The binder covers a broad surface of AdeT2, a probable solute-binding protein from Acinetobacter baumannii: an exposed strand, a neighbouring helical face rich in aromatic and aliphatic side chains, and the loops around them. It is a 63-residue minibinder with three helices and a short strand. The structures and binding effects described here may be plausible, but all are computed rather than measured.

Target sequence: MGSTSGIGLIPNNRTARNLLQLLNHPTIEKRLINKDYEAVGMIPVGTANMVMKTKKISKVAQLRGQRIGVLANNPPQQALVRSVGAQPVYVDLSNAIAQFQQNKIDIMPAPVYGLLPYNLQKDFGPDTQVINFPLAYFGVNIIIKPQAYPANFGRKIRAWFVQNSQLLTNRAIQWENHLPAYYWVDVSFYEKQSYDIMVAKIRNQYVRSGYYDAYFVELMKRLRCIDDPRYFECPMSR

Starting binder: HDNATPEEREEAFKLLAKFLGMDPDDPSMQPLRELLKHAYFQLSDGGNYITVRELMERFRKLR

The predicted pose of the binder on its target:
């Protein structure tokens, strides 16, 4: 089920919205249900971008040697951090901010939602920046045991997410818009493309190992092309 | 698995509604109220499933 949120598959809130709009498509629905569990939705929070205490990092190569916080039990994200020459350091949601403030990590990936209670310059330092390319999409998958609910309850909840997909993702956009623009560091199209190619290579290793579901990976790649036809895996880019 | 009292579940529902920017008394929210009785949550990059109570506590700590 987490294959829809695999590395490089949901680069923005628009792709997340497109996923939510398909939750009750018959072909997709049957792949969301097994004997023990049924996926019924995802609460979008937003892209997790790298928060750093320096203005010196604007290229992927400059991540080399940095200690980057990652959540435990995410082999693809650990592999991605290592592939850029950085060190993955385990954090959890309850301590990531404190570890960042204490210089236990150099870079904290976070959705903007998690940053809103803070004055970034006061709380993290005067050079605090956020790199405008996502490490991952942060969302919350919702799962039920079908036997705990009436028949078709899962379909009813997925219908709720379909109907509310724009409202849910617009909320994430609103949170992201509260972060002042001067904190953001943009990267060039070519840096983003180079990063995207590297992410796809690692993602494909995890598809081959069976960690990611190949059907959902292909679905999410195509959904991304709706909003970003220049993405290198899209048909138009060739 | 969740041993939350009805009061604890109602608090979690109100926190979820606030997080979503929605009115907890809106009839359109009623399916989510029923969902929270037995739903499990998984953070975006995998890992173990958690209850609604655990999820809302983590969201409080993020804020």
């Amino acid at each position: 089920m987490g294959s829809t949120s695999g590395i490089g598959l949901i680069p923005n809130n628009r792709t997340a919205r497109n996923l939510l709009q398909l939750l009750n498509h018959p072909t997709i629905e049957k792949r969301l249900i097994n004997k023990d569990y049924e996926a019924v939705g995802m609460i979008p929070v937003g892209t997790a971008n790298m928060v750093m205490k320096t203005k010196k990092i604007s290229k992927v190569a400059q991540l080399r040697g940095q200690r980057i916080g990652v959540l435990a039990n995410n082999p693809p994200q650990q592999a991605l951090v290592r592939s850029v020459g950085a060190q993955p350091v385990y954090v959890d949601l309850s301590n990531a901010i404190a570890q960042f403030q204490q210089n236990k990590i150099d870079i904290m990936p976070a959705p903007v939602y998690g940053l809103l209670p803070y004055n970034l310059q006061k709380d993290f330092g005067p050079d605090t920046q956020v790199i405008n390319f996502p490490l991952a999409y942060f969302g919350v998958n919702i799962i039920i045991k079908p036997q705990a609910y009436p028949a078709n309850f899962g379909r009813k909840i997925r219908a709720w997410f379909v109907q509310n997909s724009q409202l849910l993702t617009n909320r994430a956009i609103q949170w992201e818009n509260h972060l002042p623009a001067y904190y953001w560091v943009d990267v060039s199209f070519y840096e983003k493309q180079s990063y995207d190619i590297m992410v796809a290579k690692i993602r494909n290793q995890y598809v081959r190992s069976g960690y990611y579901d190949a059907y959902f990976v292909e679905l999410m790649k195509r959904l991304r092309c709706i909003d970003d036809p220049r993405y290198f895996e899209c048909p138009m880019s060739r | 698995h969740d041993n939350a009292t009805p009061e604890e579940r109602e608090e979690a529902f109100k926190l979820l509604a606030k997080f979503l920017g929605m009115d907890p008394d809106d009839p359109s929210m009623q399916p989510l109220r029923e969902l929270l009785k037995h739903a499990y949550f998984q953070l975006s990059d995998g890992g173990n499933y958690i209850t609604v109570r655990e999820l809302m506590e983590r969201f409080r700590k993020l804020r």

Every change is made to the binder. Each mutant is compared with the template, the best design up to that point.

## Mutant 1: position 35

Is there any binding benefit from Leu35→Tyr?

Prediction: None, it is a liability. In the second helix, Leu35 rests against target Ile142, Phe153 and Ile157. Tyrosine reaches target Trp160 but gives up Ile142 and a backbone hydrogen bond to target Tyr149. The binder shifts, suggesting that the ring is too bulky here.

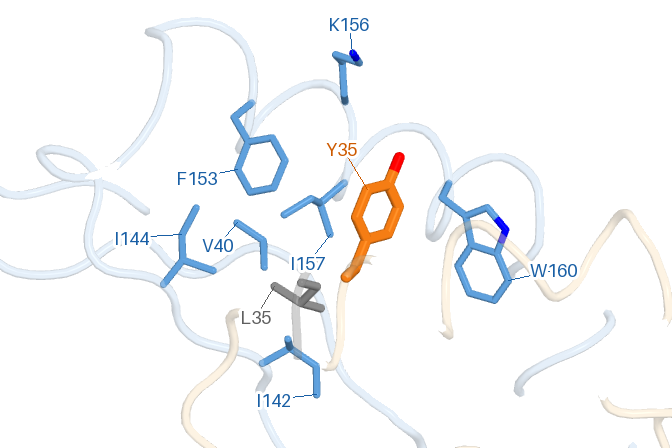
Leu35→Tyr near target Ile142, Phe153, Ile157 and Trp160, with the old side chain gray, the new one orange and target residues blue. Each close-up shows one of several predicted models, with close polar atoms joined by dashes; the discussion ignores those that don't recur across predictions.

## Mutant 2: position 35

Would Leu35→Ala help or hurt the interaction?

Prediction: It would help, and this mutant becomes the template. Alanine still touches target Phe153 and Ile157, while binder Met29 gains target Trp160 and binder Phe19 gains target Val45. A small, helix-friendly side chain may let the surrounding interface settle more comfortably.

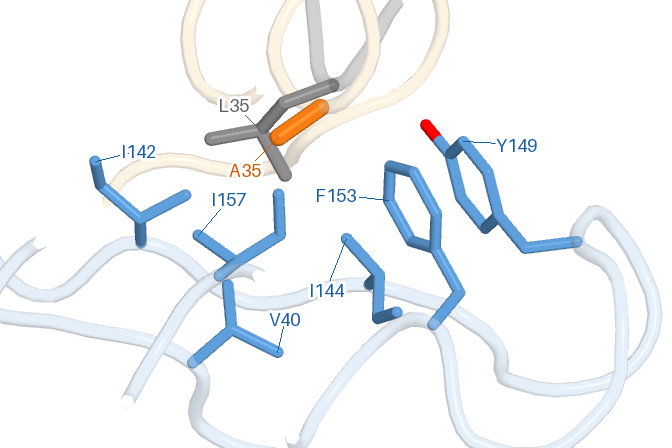
Leu35→Ala among target Ile142, Tyr149, Phe153 and Ile157.

## Mutant 3: position 32

What does Leu32→Lys do to binding?

Prediction: It impairs binding severely. Leu32, in the second helix, lies against target Trp160 and Phe161. Lysine keeps Trp160 but trades Phe161 for target Ile157. Placing a charge among these nonpolar groups probably costs hydration that nothing repays.

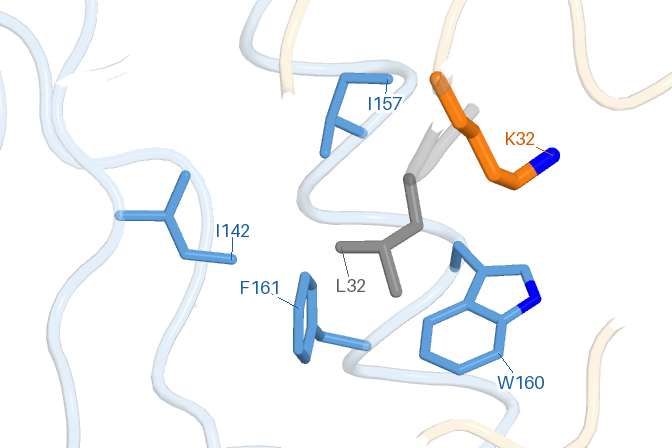
Leu32→Lys beside target Ile157, Trp160 and Phe161.

## Mutant 4: position 42

Does the Gln42→Tyr mutant bind less or more avidly than the template?

Prediction: About equally avidly, so the template stays. Both residues pair with target Asn141 through the backbone. The ring adds contact with target Ile143 to no clear advantage, suggesting that strand pairing matters more here than the side chain.

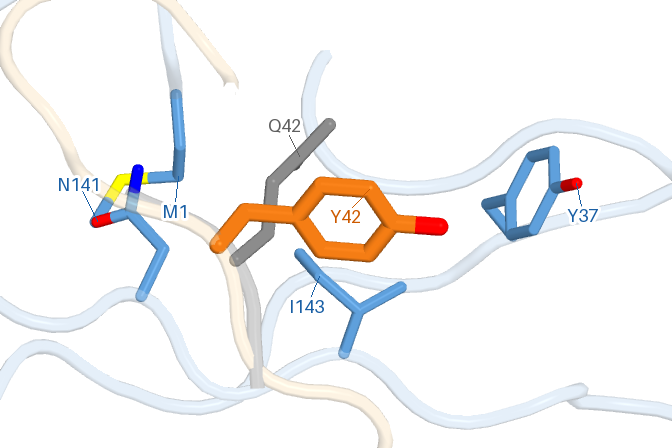
Gln42→Tyr near target Tyr37, Asn141 and Ile143.

## Mutant 5: positions 18, 41 and 43

Do Lys18→Gln, Phe41→Ile and Leu43→Met together bring any benefit?

Prediction: No benefit, no harm, and none is kept. Binder position 18 only grazes target Arg171 either way. On the strand, Ile41 loses the ring's close fit against target Val140 and Ile142, while position 43 moves from target Leu93 to Val140. These effects may offset each other.

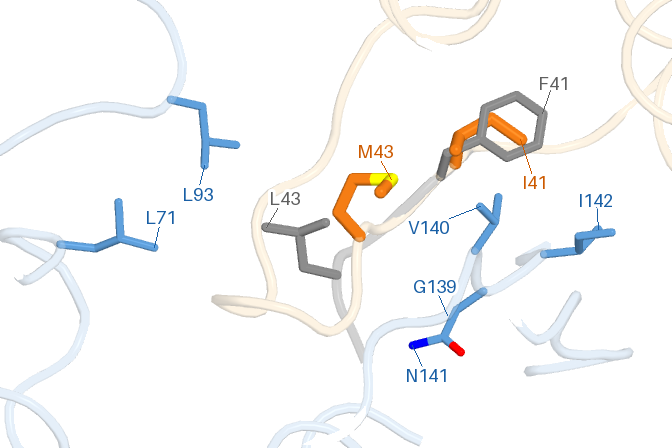
Phe41→Ile and Leu43→Met with target Leu93, Val140 and Ile142.

## Mutant 6: position 46

Would Gly46→Thr help or hurt?

Prediction: It would help, and it joins Ala35 in the template. Glycine, in the loop after the strand, hardly reaches the target, whereas threonine meets target Asn74. Binder Gln42 and Ser44 also gain hydrogen bonds to target Asn141 and Ser5, respectively. Replacing flexible glycine may steady the loop.

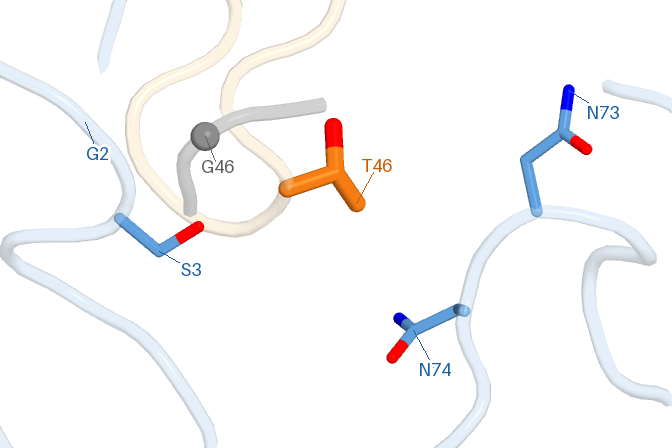
Gly46→Thr near target Gly2, Ser3, Asn73 and Asn74.

## Mutant 7: position 47

How does Gly47→Tyr affect binding?

Prediction: It impairs binding. This loop glycine has no lasting target contact, while tyrosine touches target Gly2 and Tyr211 and hydrogen-bonds to target Ser3. Those gains do not explain the result. The loop may need glycine's flexibility, and binder Phe19 and Leu20 lose contacts farther away.

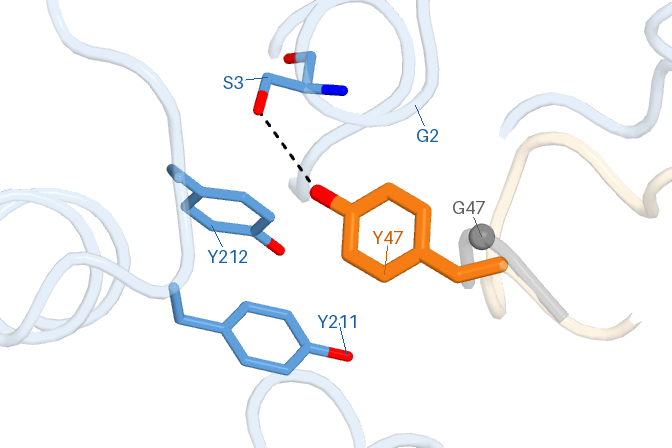
Gly47→Tyr beside target Gly2, Ser3 and Tyr211.

## Mutant 8: position 38

With His38→Trp, is the target bound less or more avidly?

Prediction: About equally avidly, so histidine stays. Either ring, at the end of the second helix, leans on target Tyr149. The larger one finds no additional partner.

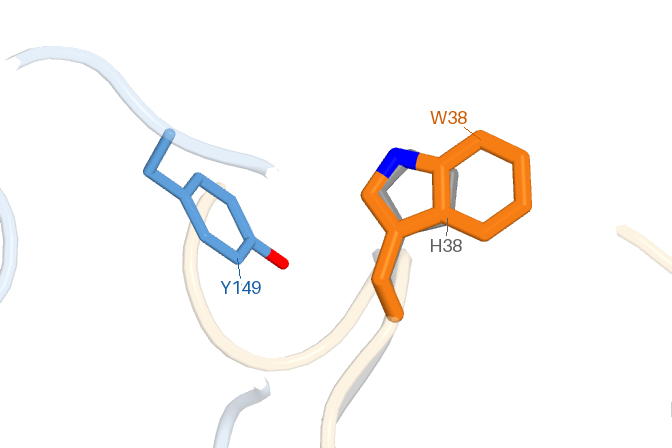
His38→Trp next to target Tyr149.

## Mutant 9: position 21

Does binding gain anything from Gly21→Ala?

Prediction: No, it is a slight liability. Gly21, in the loop after the first helix, only brushes target Arg171. Alanine makes no stable contact, and the binder sits differently. Glycine may allow a turn that alanine adopts less easily.

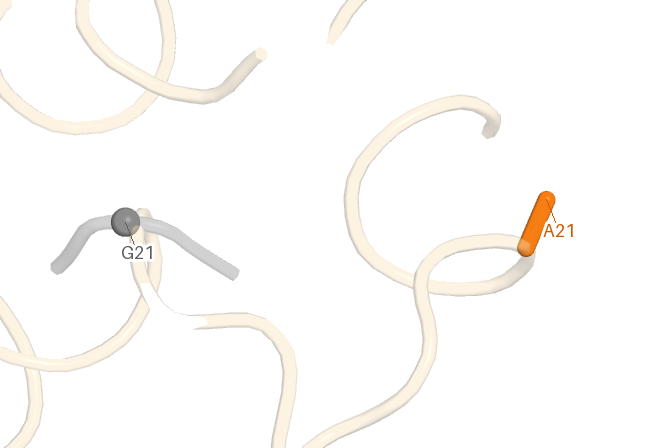
Gly21→Ala, with the old binder laid onto the new pose.

## Mutant 10: position 18

Would Lys18→Gln alone help or hurt the interaction?

Prediction: Neither, really, and lysine stays. From the first helix it skims target Arg171 and Trp175, while glutamine skims only Arg171. The positive charge seems to matter little at this margin.

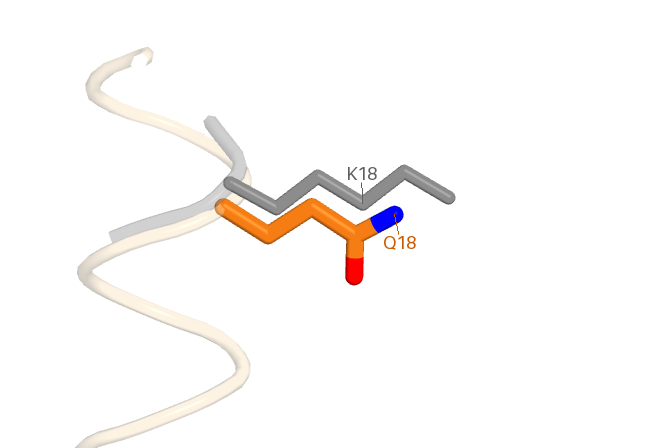
Lys18→Gln, with no target residue near enough to be drawn.

## Mutant 11: positions 38, 40 and 46

What do His38→Asp, Tyr40→Lys and Thr46→Ser do to binding?

Prediction: They leave it about unchanged, and the template stands. Asp38 loosens the contact with target Tyr149, as Ser46 does with target Asn74. Lys40 gives up the ring's packing against target Ile143 and Lys145, but keeps the backbone pairing and hydrogen-bonds to target Tyr37, which may compensate.

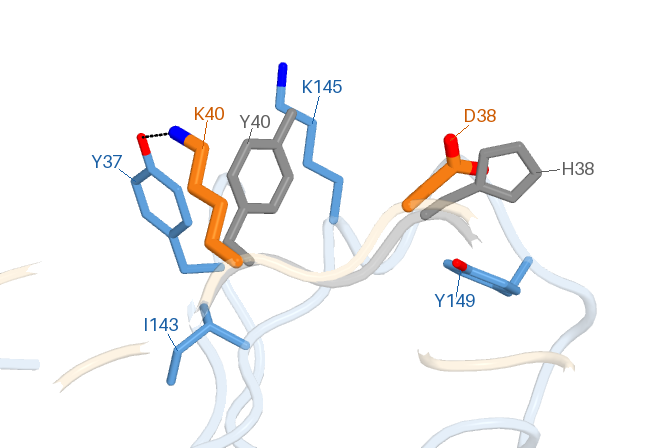
His38→Asp and Tyr40→Lys with target Tyr37, Ile143, Lys145 and Tyr149.

## Mutant 12: positions 31, 46 and 58

Does a mutant with Pro31→Ile, Thr46→Ser and Arg58→Ile bind less or more avidly?

Prediction: More avidly, and all three changes enter the template. In the second helix, Pro31 touches only target Trp160, whereas isoleucine also covers target Phe153, Lys156 and Ile157. In the third helix, Ile58 exchanges a backbone hydrogen bond to target Tyr113 for contact with target Leu93 and Phe138. Ser46 remains against target Asn74. Broader nonpolar contact is a likely reason, though no single change can be credited.

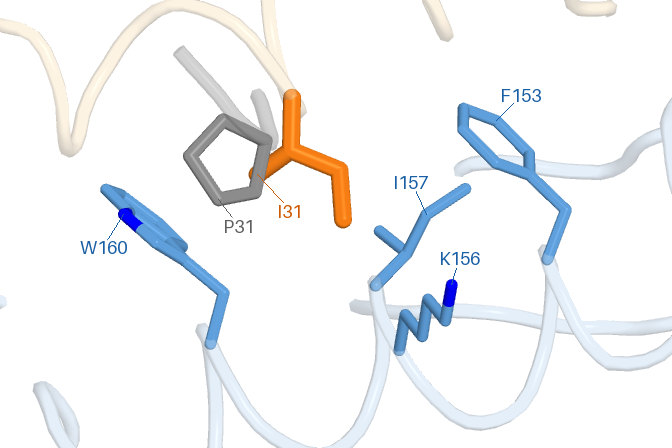
Pro31→Ile among target Phe153, Lys156, Ile157 and Trp160.

## Mutant 13: positions 18, 37 and 59

Is there any benefit from Lys18→Glu, Lys37→Val and Phe59→Asp?

Prediction: None, they are a major liability. Binder positions 18 and 37 have little target contact before or after. Phe59, in the third helix, covers target Ile43 and Val45, and aspartate abandons both while hydrogen-bonding to target Tyr113. A charge at this greasy patch is the likeliest cause, but it is not tested alone.

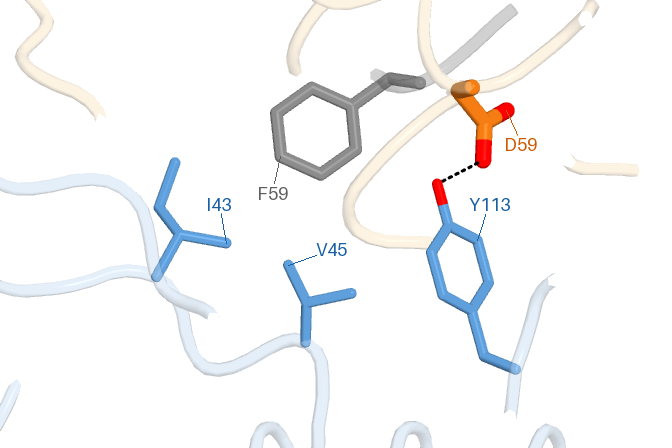
Phe59→Asp near target Ile43, Val45 and Tyr113.

## Mutant 14: position 58

Would Ile58→Val help or hurt?

Prediction: Neither, really, so isoleucine remains. The shorter valine lets go of target Leu93 but still reaches target Phe138. Either branched nonpolar side chain appears to serve.

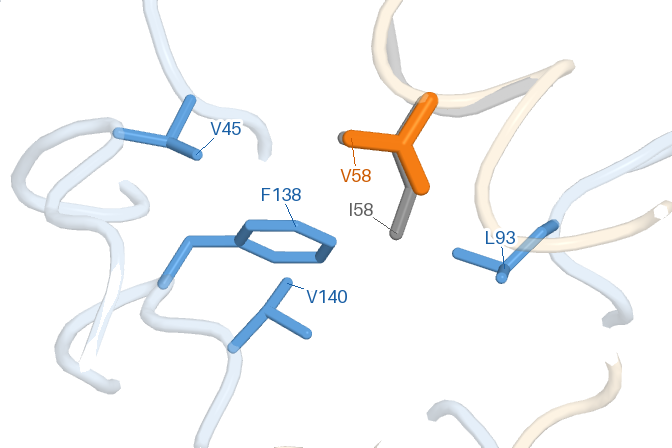
Ile58→Val beside target Leu93, Phe138 and Val140.

## Mutant 15: position 40

What effect does Tyr40→Arg have on binding?

Prediction: It leaves binding about unchanged, and tyrosine stays. The ring lies across target Tyr37, Ile143 and Lys145, whereas arginine hydrogen-bonds to Tyr37. As with lysine here, backbone pairing with target Ile143 survives, which may explain the tolerance.

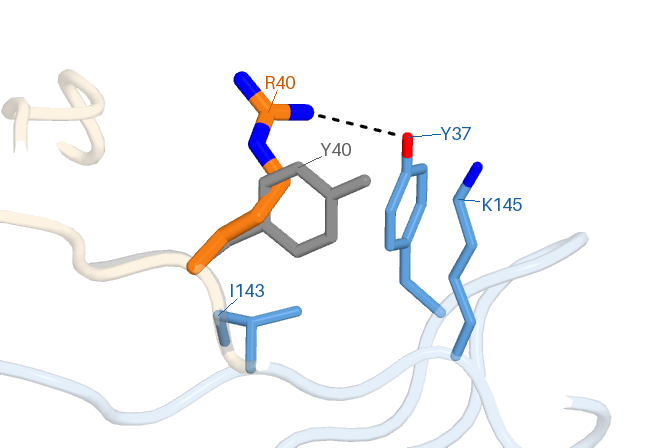
Tyr40→Arg with target Tyr37, Ile143 and Lys145.

## Mutant 16: positions 20, 35 and 42

With Leu20→Val, Ala35→Tyr and Gln42→Leu, is the target bound less or more avidly?

Prediction: Far less avidly. Val20 still meets target Leu168. Leu42 keeps its backbone pairing with target Asn141 but loses the side-chain hydrogen bond. Tyr35 presses against target Tyr149, Phe153 and Ile157, and distant binder Phe19 loses contacts. Crowding at position 35 would fit the earlier tyrosine result, although the other changes may contribute.

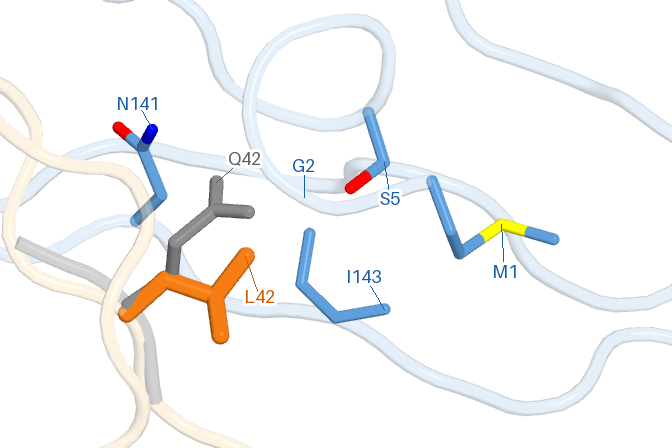
Gln42→Leu near target Ser5, Asn141 and Ile143.

## Mutant 17: position 19

Does Phe19→Ala offer any binding benefit?

Prediction: No benefit, no harm, and phenylalanine stays. This first-helix ring nestles among target Ile43, Val45, Tyr113 and Trp175, while alanine hardly reaches the target. Binder Leu20 gains target Leu167 and Arg171, but the contacts do not fully explain why so large a loss is tolerated.

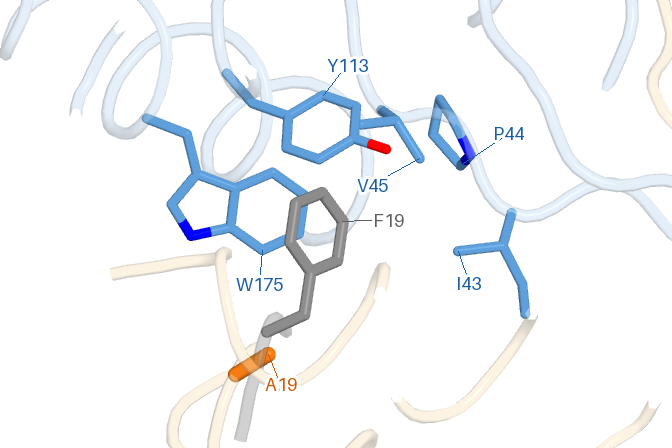
Phe19→Ala among target Ile43, Val45, Tyr113 and Trp175.

## Mutant 18: position 62

Would Leu62→Ile help or hurt the interaction?

Prediction: Neither, really, so leucine stays. Near the binder's C-terminus, both isomers rest against target Tyr113 and Trp175, which seem indifferent to where the side chain branches.

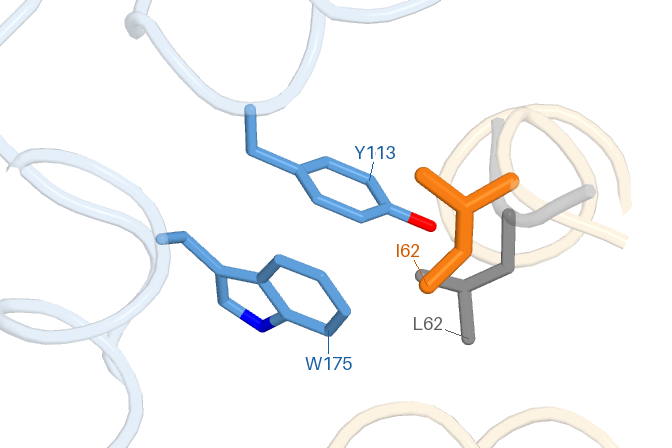
Leu62→Ile beside target Tyr113 and Trp175.

## What does this target want from a binder?

The best design is mutant 12, which differs from the start by Pro31→Ile, Leu35→Ala, Gly46→Ser and Arg58→Ile. It is predicted to bind far better than the start, with a confidently modelled interface.

Final binder: HDNATPEEREEAFKLLAKFLGMDPDDPSMQILREALKHAYFQLSDSGNYITVRELMEIFRKLR

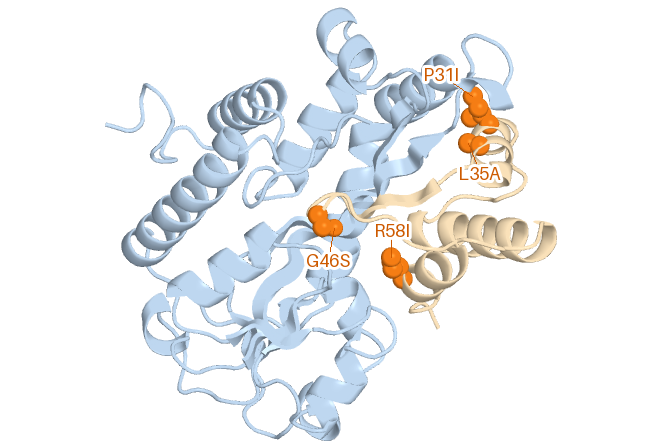
The final complex, with the target pale blue, the binder pale orange and side chains that differ from the start as orange spheres.

The predictions favor nonpolar side chains of suitable size against the target helix bearing Phe153, Ile157, Trp160 and Phe161: leucine at binder position 32 and a small alanine at 35. They also favor isoleucine at 31, isoleucine or valine at 58 and phenylalanine at 59, although that support comes from combined changes.

The binder's strand pairs with target Asn141 and Ile143 through its backbone, leaving latitude in the side chains at positions 40 and 42. In the binder's loops, the predictions favor threonine or serine at 46, beside target Asn74, and glycine at 47 and, more mildly, at 21.

They disfavor tyrosine at 35 or 47, lysine at 32 and probably aspartate at 59. Contact alone is a poor guide, since binder Tyr47 adds contacts yet lowers predicted binding, while the well-surrounded ring of binder Phe19 can be removed at little predicted cost.